# Fitting a minibinder to an AAA family ATPase

The binder covers a mostly helical surface on an AAA family ATPase from Pseudomonadota, where tyrosines and a serine lie alongside acidic residues and arginines.

Target sequence: MPAATASGGGAMEKLLLLSGASGAGKSSIAKELEDRFQFRRISSSGYLRSYGQSLSAEGEKHQLQELGDRLDDETDFTWIVDEVAAPTVDRAPEQSNWLLDAVRKPRQVLHFRRRFGPHIRHIHLTAPEAVLVQRYNERAKPGDTPYAEVIAHSNEITARSLGRVADHIFDTSALSPADIAQRIMEAWGVEA

Starting binder, 64 residues: MTKEELKELFKEYLSLLGKIILKEKDPKKRKKYRKAHRIIFVFEEDIDIEDVPKVLEEVIKALQ

A model of the two together, with the target as the first chain:
């Protein structure tokens, strides 16, 4: 009687990898997917924070980036799949749709594709540089890192380049969040 | 023991393991500690009190 106890009974259907530069619209698209299409977010930052008290508020972003880089090196980029995504999905078998917006390297995307197969789609969000600059400056506070320095960081450079391995790229200045979310849902359609 | 008390206990355990992992120089021990850490992490995010004995057994097994 395999009612509620079968680990394969409930089925994850969609796992979205969402990437894009700072200001590209990842939060707006993720919220649209969560609200309309029952996506649940996989928290890689929560995983990194769980390493504990050594992370101060003022240094937290930098320390999380360093920890992530160290885990990339130690695990050959598999930690985000094997230690975060897979266990999270496995513990909630009734949840069908998942998203993760923290992939930073093509090799991480590769490991997701190998582990989850056809359930994976990778969507990269873009906007014209002028729009990205404007969005950053509208949110900036006195003392924040200048935009030029943000885009020079190796992690930001890599995040901007993930479009080359994405299944689809959407321009958030050209399409509304609702339109993009609908097109994302179509990404699991018929292959060519 | 309440769900909130368990959550706090497991957060403390996660923090301790995180510090141990970051300082551990033997890659085989780090791998064991990371396995234990991720078992606790996934459980702490959505605690079901009835699962506590099973989760602790999994953690002990990962550390051996």
């Amino acid at each position: 009687m395999p009612a509620a106890t079968a680990s394969g009974g409930g089925a994850m259907e969609k796992l979205l990898l969402l990437s894009g530069a700072s200001g590209a619209g990842k939060s707006s698209i993720a919220k649209e997917l969560e609200d309309r299409f029952q996506f649940r977010r996989i928290s890689s930052s929560g995983y990194l924070r769980s390493y504990g008290q050594s992370l101060s508020a003022e240094g937290e972003k930098h320390q999380l980036q360093e920890l992530g880089d160290r885990l990339d090196d130690e695990t050959d980029f598999t930690w985000i799949v094997d230690e975060v995504a897979a266990p999270t999905v496995d513990r909630a078998p009734e949840q069908s749709n998942w998203l993760l917006d923290a992939v930073r390297k093509p090799r991480q995307v590769l490991h997701f594709r190998r582990r989850f197969g056809p359930h994976i789609r990778h969507i990269h969000l873009t906007a014209p540089e002028a729009v990205l600059v404007q969005r950053y400056n509208e949110r900036a506070k006195p003392g924040d890192t200048p935009y030029a320095e943000v885009i020079a960081h190796s992690n930001e450079i890599t995040a901007r380049s993930l479009g080359r391995v994405a299944d689809h790229i959407f321009d958030t200045s050209a399409l509304s969040p609702a339109d993009i979310a609908q097109r994302i849902m179509e990404a699991w359609g018929v292959e060519a | 023991m309440t769900k909130e008390e368990l959550k706090e206990l497991f957060k403390e355990y996660l923090s301790l393991l995180g510090k141990i992992i970051l300082k551990e120089k033997d890659p085989k021990k780090r791998k064991k500690y990371r396995k234990a850490h991720r078992i606790i992490f996934v459980f702490e995010e959505d605690i079901d009190i009835e699962d506590v004995p099973k989760v602790l057994e999994e953690v002990i097994k990962a550390l051996q």

All structures and binding outcomes here are computational estimates, and none has been measured. Each round makes swaps in the parent sequence, the best binder so far. Residues belong to the binder unless marked as the target's.

## Round 1

Problem: What does R34K+V42R do in helix 2?

Solution: It brings a large predicted loss, with no reliable placement on the target. In the parent sequence, R34 forms salt bridges with target E74 and E83, while V42 rests against target P87 and R91. Lysine may bridge less well, and a new arginine may repel target R91.

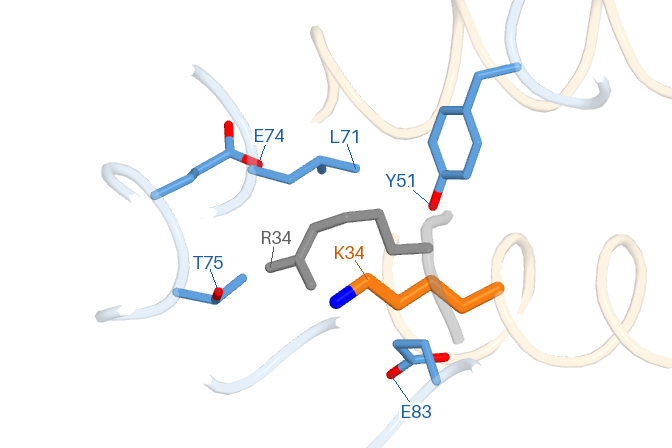
R34K, with the old side chain gray and the new orange, near target E74 and E83 in blue. Only one of the repeated predictions is pictured each time, with dashes for its possible hydrogen bonds; only those that persist from model to model count as bonds in the text.

## Round 2

Problem: How does helix 2 take R38P+F43Y?

Solution: The result is a predicted loss, and the binding geometry is uncertain. R38 originally meets target E83, and F43 grazes target R91. Proline lacks a backbone hydrogen-bond donor and may disturb the helix.

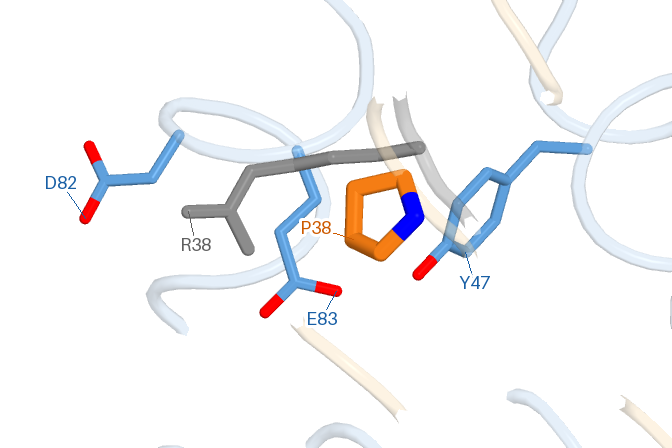
R38P beside target Y47, D82 and E83.

## Round 3

Problem: What follows when L14H+F41Y adds polarity to helices 1 and 2?

Solution: A large loss is predicted, without a dependable complex. Both original residues touch target S50, and F41 also covers target G46 and Y47. Polar groups may be costly to bury there.

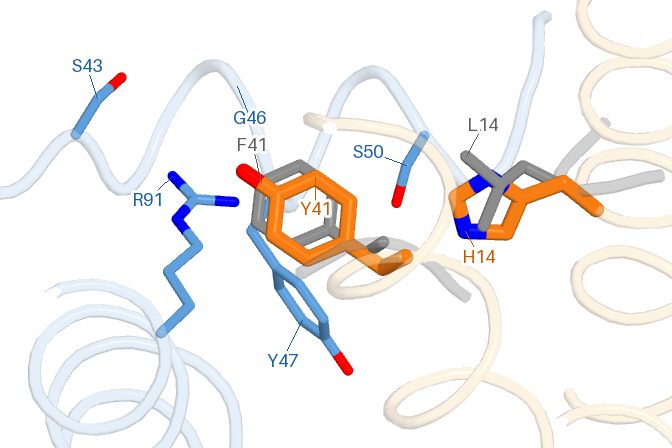
L14H+F41Y with target G46, Y47 and S50.

## Round 4

Problem: H37Y+V42R enlarges two side chains on helix 2. What happens?

Solution: This pair gives a large predicted loss and no convincing fit. H37 normally nestles against target Y47, S50 and Y51, hydrogen-bonding to the serine. Tyrosine may be too long for that bond, though V42R could also be responsible.

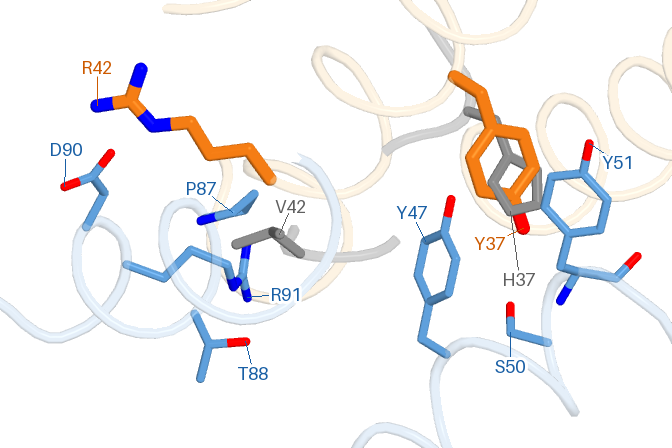
H37Y+V42R near target Y47, S50, P87 and R91.

## Round 5

Problem: How does L14F+S15D fare in helix 1?

Solution: It suffers a large predicted loss, and its placement is unresolved. L14 sits against target S50, and S15 skims target S50 through Q53. Added bulk or charge may suit this close approach poorly.

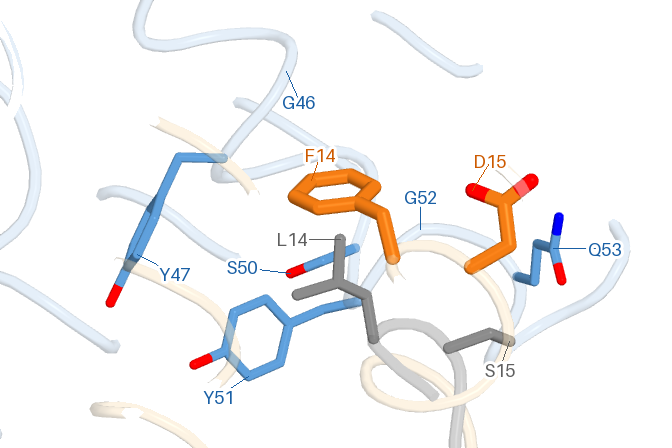
L14F+S15D alongside target S50, Y51, G52 and Q53.

## Round 6

Problem: What if G18L+F41S adds bulk to helix 1 and trims helix 2?

Solution: The prediction is a large loss, with no trustworthy arrangement. G18 lies just within reach of target Y51, so leucine may crowd it. Serine probably cannot replace the broad ring of F41 over target G46, Y47 and S50.

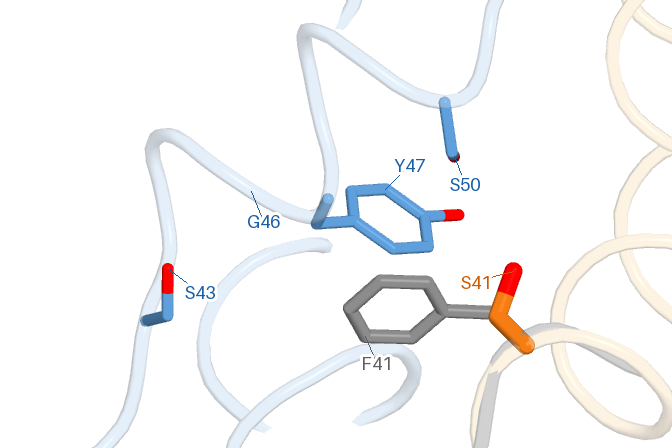
F41S, overlaid on the parent sequence's pose, with target G46, Y47 and S50.

## Round 7

Problem: Where does S15N+I47W, in helix 1 and a loop, lead?

Solution: It leads to a predicted loss and an uncertain complex. S15 only brushes the stretch around target S50, as I47 does target R91. Both replacements are larger, but such light contacts leave the cause unclear.

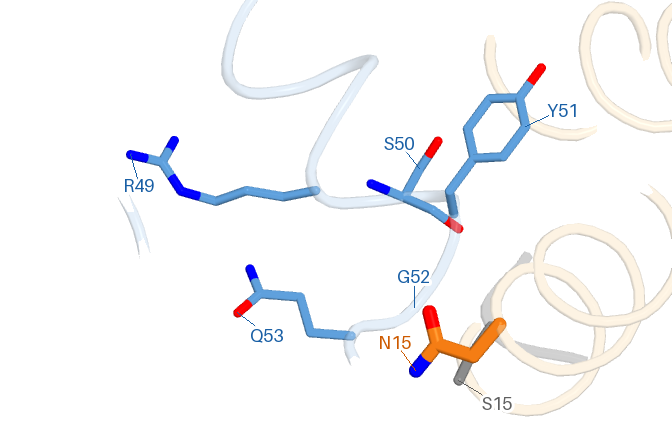
S15N near target S50, Y51 and G52.

## Round 8

Problem: What comes of placing lysines in helices 1 and 2 with L22K+R34K?

Solution: A large predicted loss follows, with no settled binding mode. L22 leans on target Y51 and makes a backbone hydrogen bond to target R70. A positive charge may be unwelcome there, while R34K may again weaken the salt bridges.

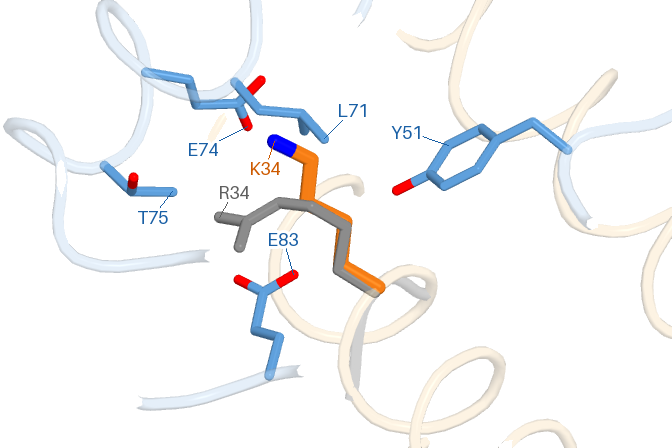
R34K, superimposed on the parent sequence's pose, with target E74 and E83.

## Round 9

Problem: What does S15A+I40L change in helices 1 and 2?

Solution: It yields a predicted gain and becomes the parent sequence. Where S15 made only glancing contact, A15 forms a backbone-to-backbone hydrogen bond with target S50. Position 40 has no steady target contact before or after. Both new residues favor helices and may steady the fold, but neither is tested alone.

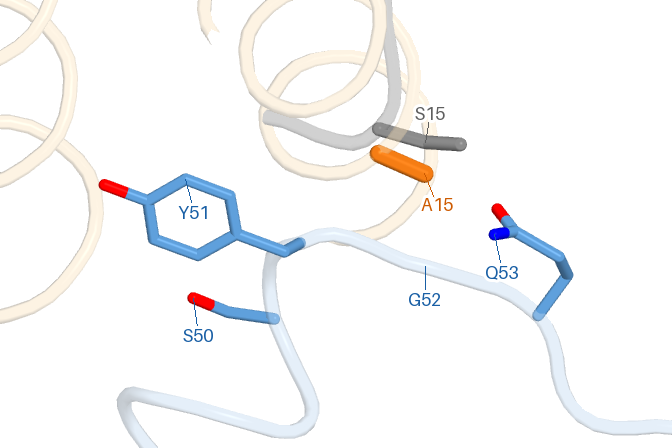
S15A beside target S50, Y51, G52 and Q53.

## Round 10

Problem: How does A15N+H37Y, in helices 1 and 2, compare?

Solution: It shows a large predicted loss and cannot be placed reliably. A15 and H37 both hydrogen-bond to target S50, and larger side chains may disrupt that fit.

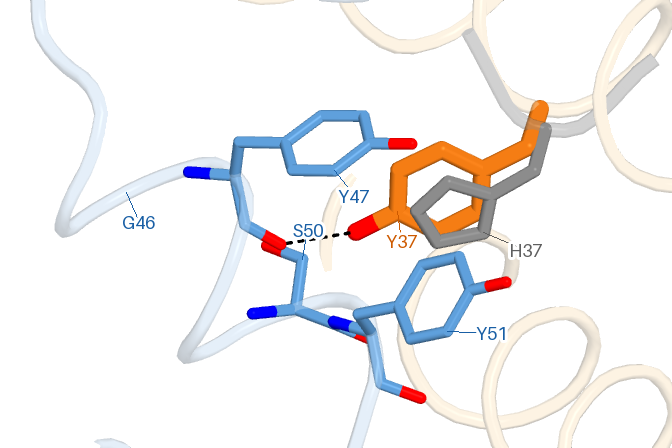
H37Y with target Y47, S50 and Y51.

## Round 11

Problem: What happens when R38Y+K54N removes positive charges from helices 2 and 3?

Solution: A large gain is predicted, and both swaps join the parent sequence. R38 rested only on target E83, whereas Y38 lies against target Y47, E83 and P87. Its ring plausibly fills the space among them better. Position 54 makes no lasting target contact either way, although K54N may still contribute.

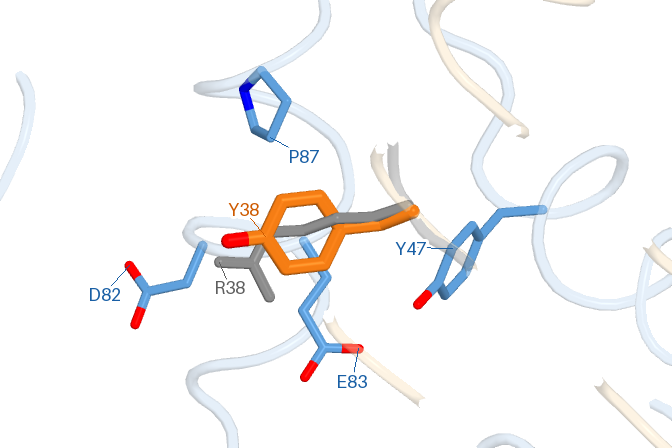
R38Y among target Y47, D82, E83 and P87.

## Round 12

Problem: And if E45Y+D48N removes negative charges from helix 2 and the following loop?

Solution: The outcome is a large predicted loss. E45 grazed target S43, but Y45 settles on target R91, while N48 gives up D48's faint contact with that arginine. Target R91 also loses its packing with F43, present in the parent sequence, and its backbone hydrogen bond from D46. Y38 leaves target Y47. The new ring may be displacing more useful partners.

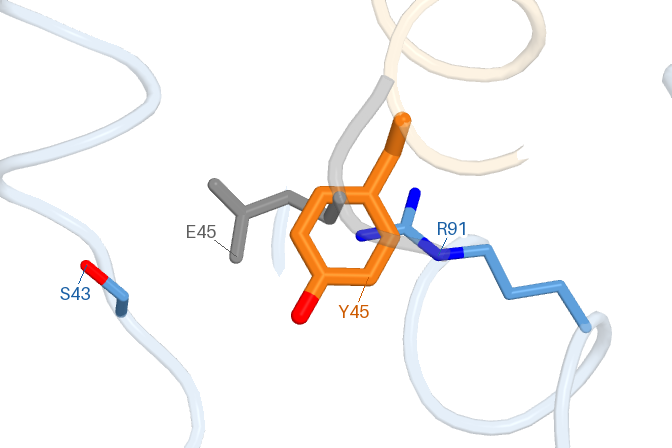
E45Y with target S43 and R91.

## Round 13

Problem: What is the effect of F43K+E45D in helix 2?

Solution: These swaps produce a large predicted loss. K43 drops F43's packing against target R91, perhaps through charge repulsion, and D45 loses the light touch on target S43. Packing also disappears between R34 and target E83, and between both H37 and Y38 and target Y47, suggesting that the helix shifts.

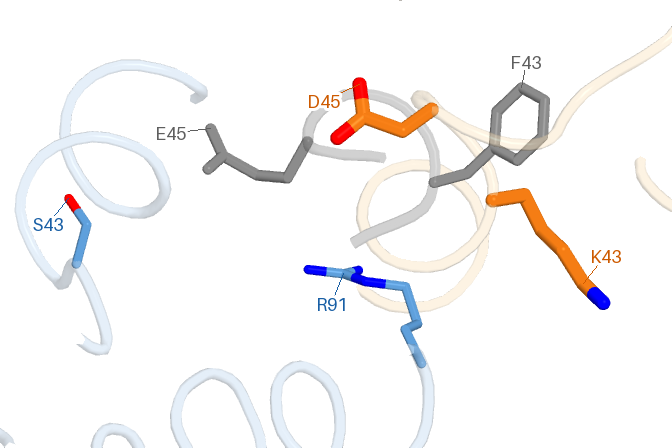
F43K+E45D near target S43 and R91.

## Round 14

Problem: How does helix 2 respond to R34K+Y38D?

Solution: The predicted loss is large, and no credible complex emerges. Aspartate replaces the ring spanning target Y47, E83 and P87, and may repel the glutamate. Lysine may also fail to reproduce R34's salt bridges.

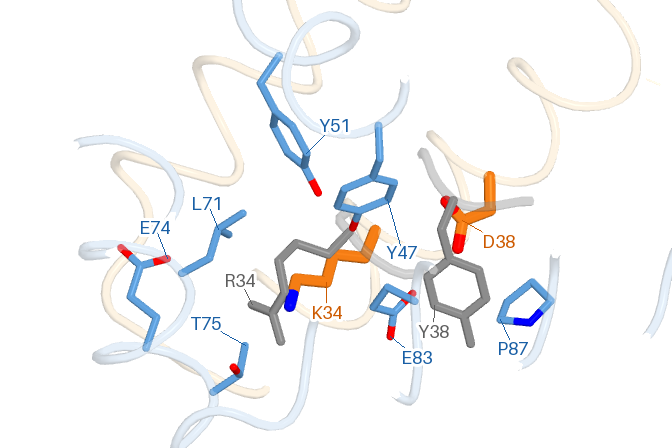
R34K+Y38D with target Y47, E74, E83 and P87.

## Round 15

Problem: What results from A15S+D46Q, in helix 1 and the loop after helix 2?

Solution: There is a predicted loss. Both positions keep their backbone hydrogen bonds, to target S50 and R91 respectively, so the contacts do not explain it. The bond at position 15 evidently does not require alanine.

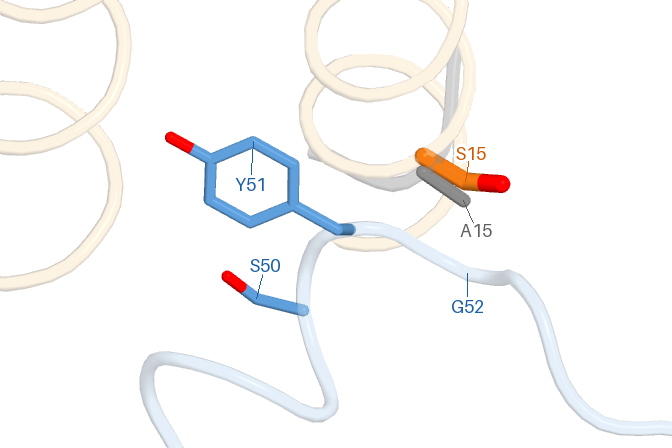
A15S beside target S50, Y51 and G52.

## What the target asks of a binder

The best design comes from round 11 and carries S15A+R38Y+I40L+K54N, a large predicted gain over the start with a confidently modelled interface.

Final sequence: MTKEELKELFKEYLALLGKIILKEKDPKKRKKYRKAHYILFVFEEDIDIEDVPNVLEEVIKALQ

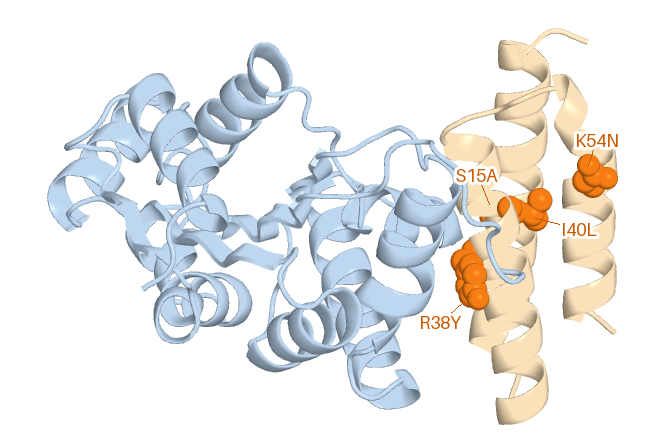
The whole final complex, with the target pale blue, the binder pale orange and the changed side chains as orange spheres.

The predictions favor nonpolar and aromatic cover around target Y47, S50 and Y51, supplied by L14, I21, L22 and F41, with hydrogen-bonding H37 and a small residue at 15. They also favor tyrosine at 38, reaching target Y47, E83 and P87.

Around this core, R30 and R34 pair with target E74, and R34 also with target E83. Target R91 is held by nonpolar V42 and F43, the backbone of D46 and a salt bridge from D51.

The predictions disfavor added bulk or polarity near target S50, proline or aspartate at 38, lysine at 22 or 34, and positive charge or crowding near target R91. Because every swap comes paired with another, each single-position preference remains an inference.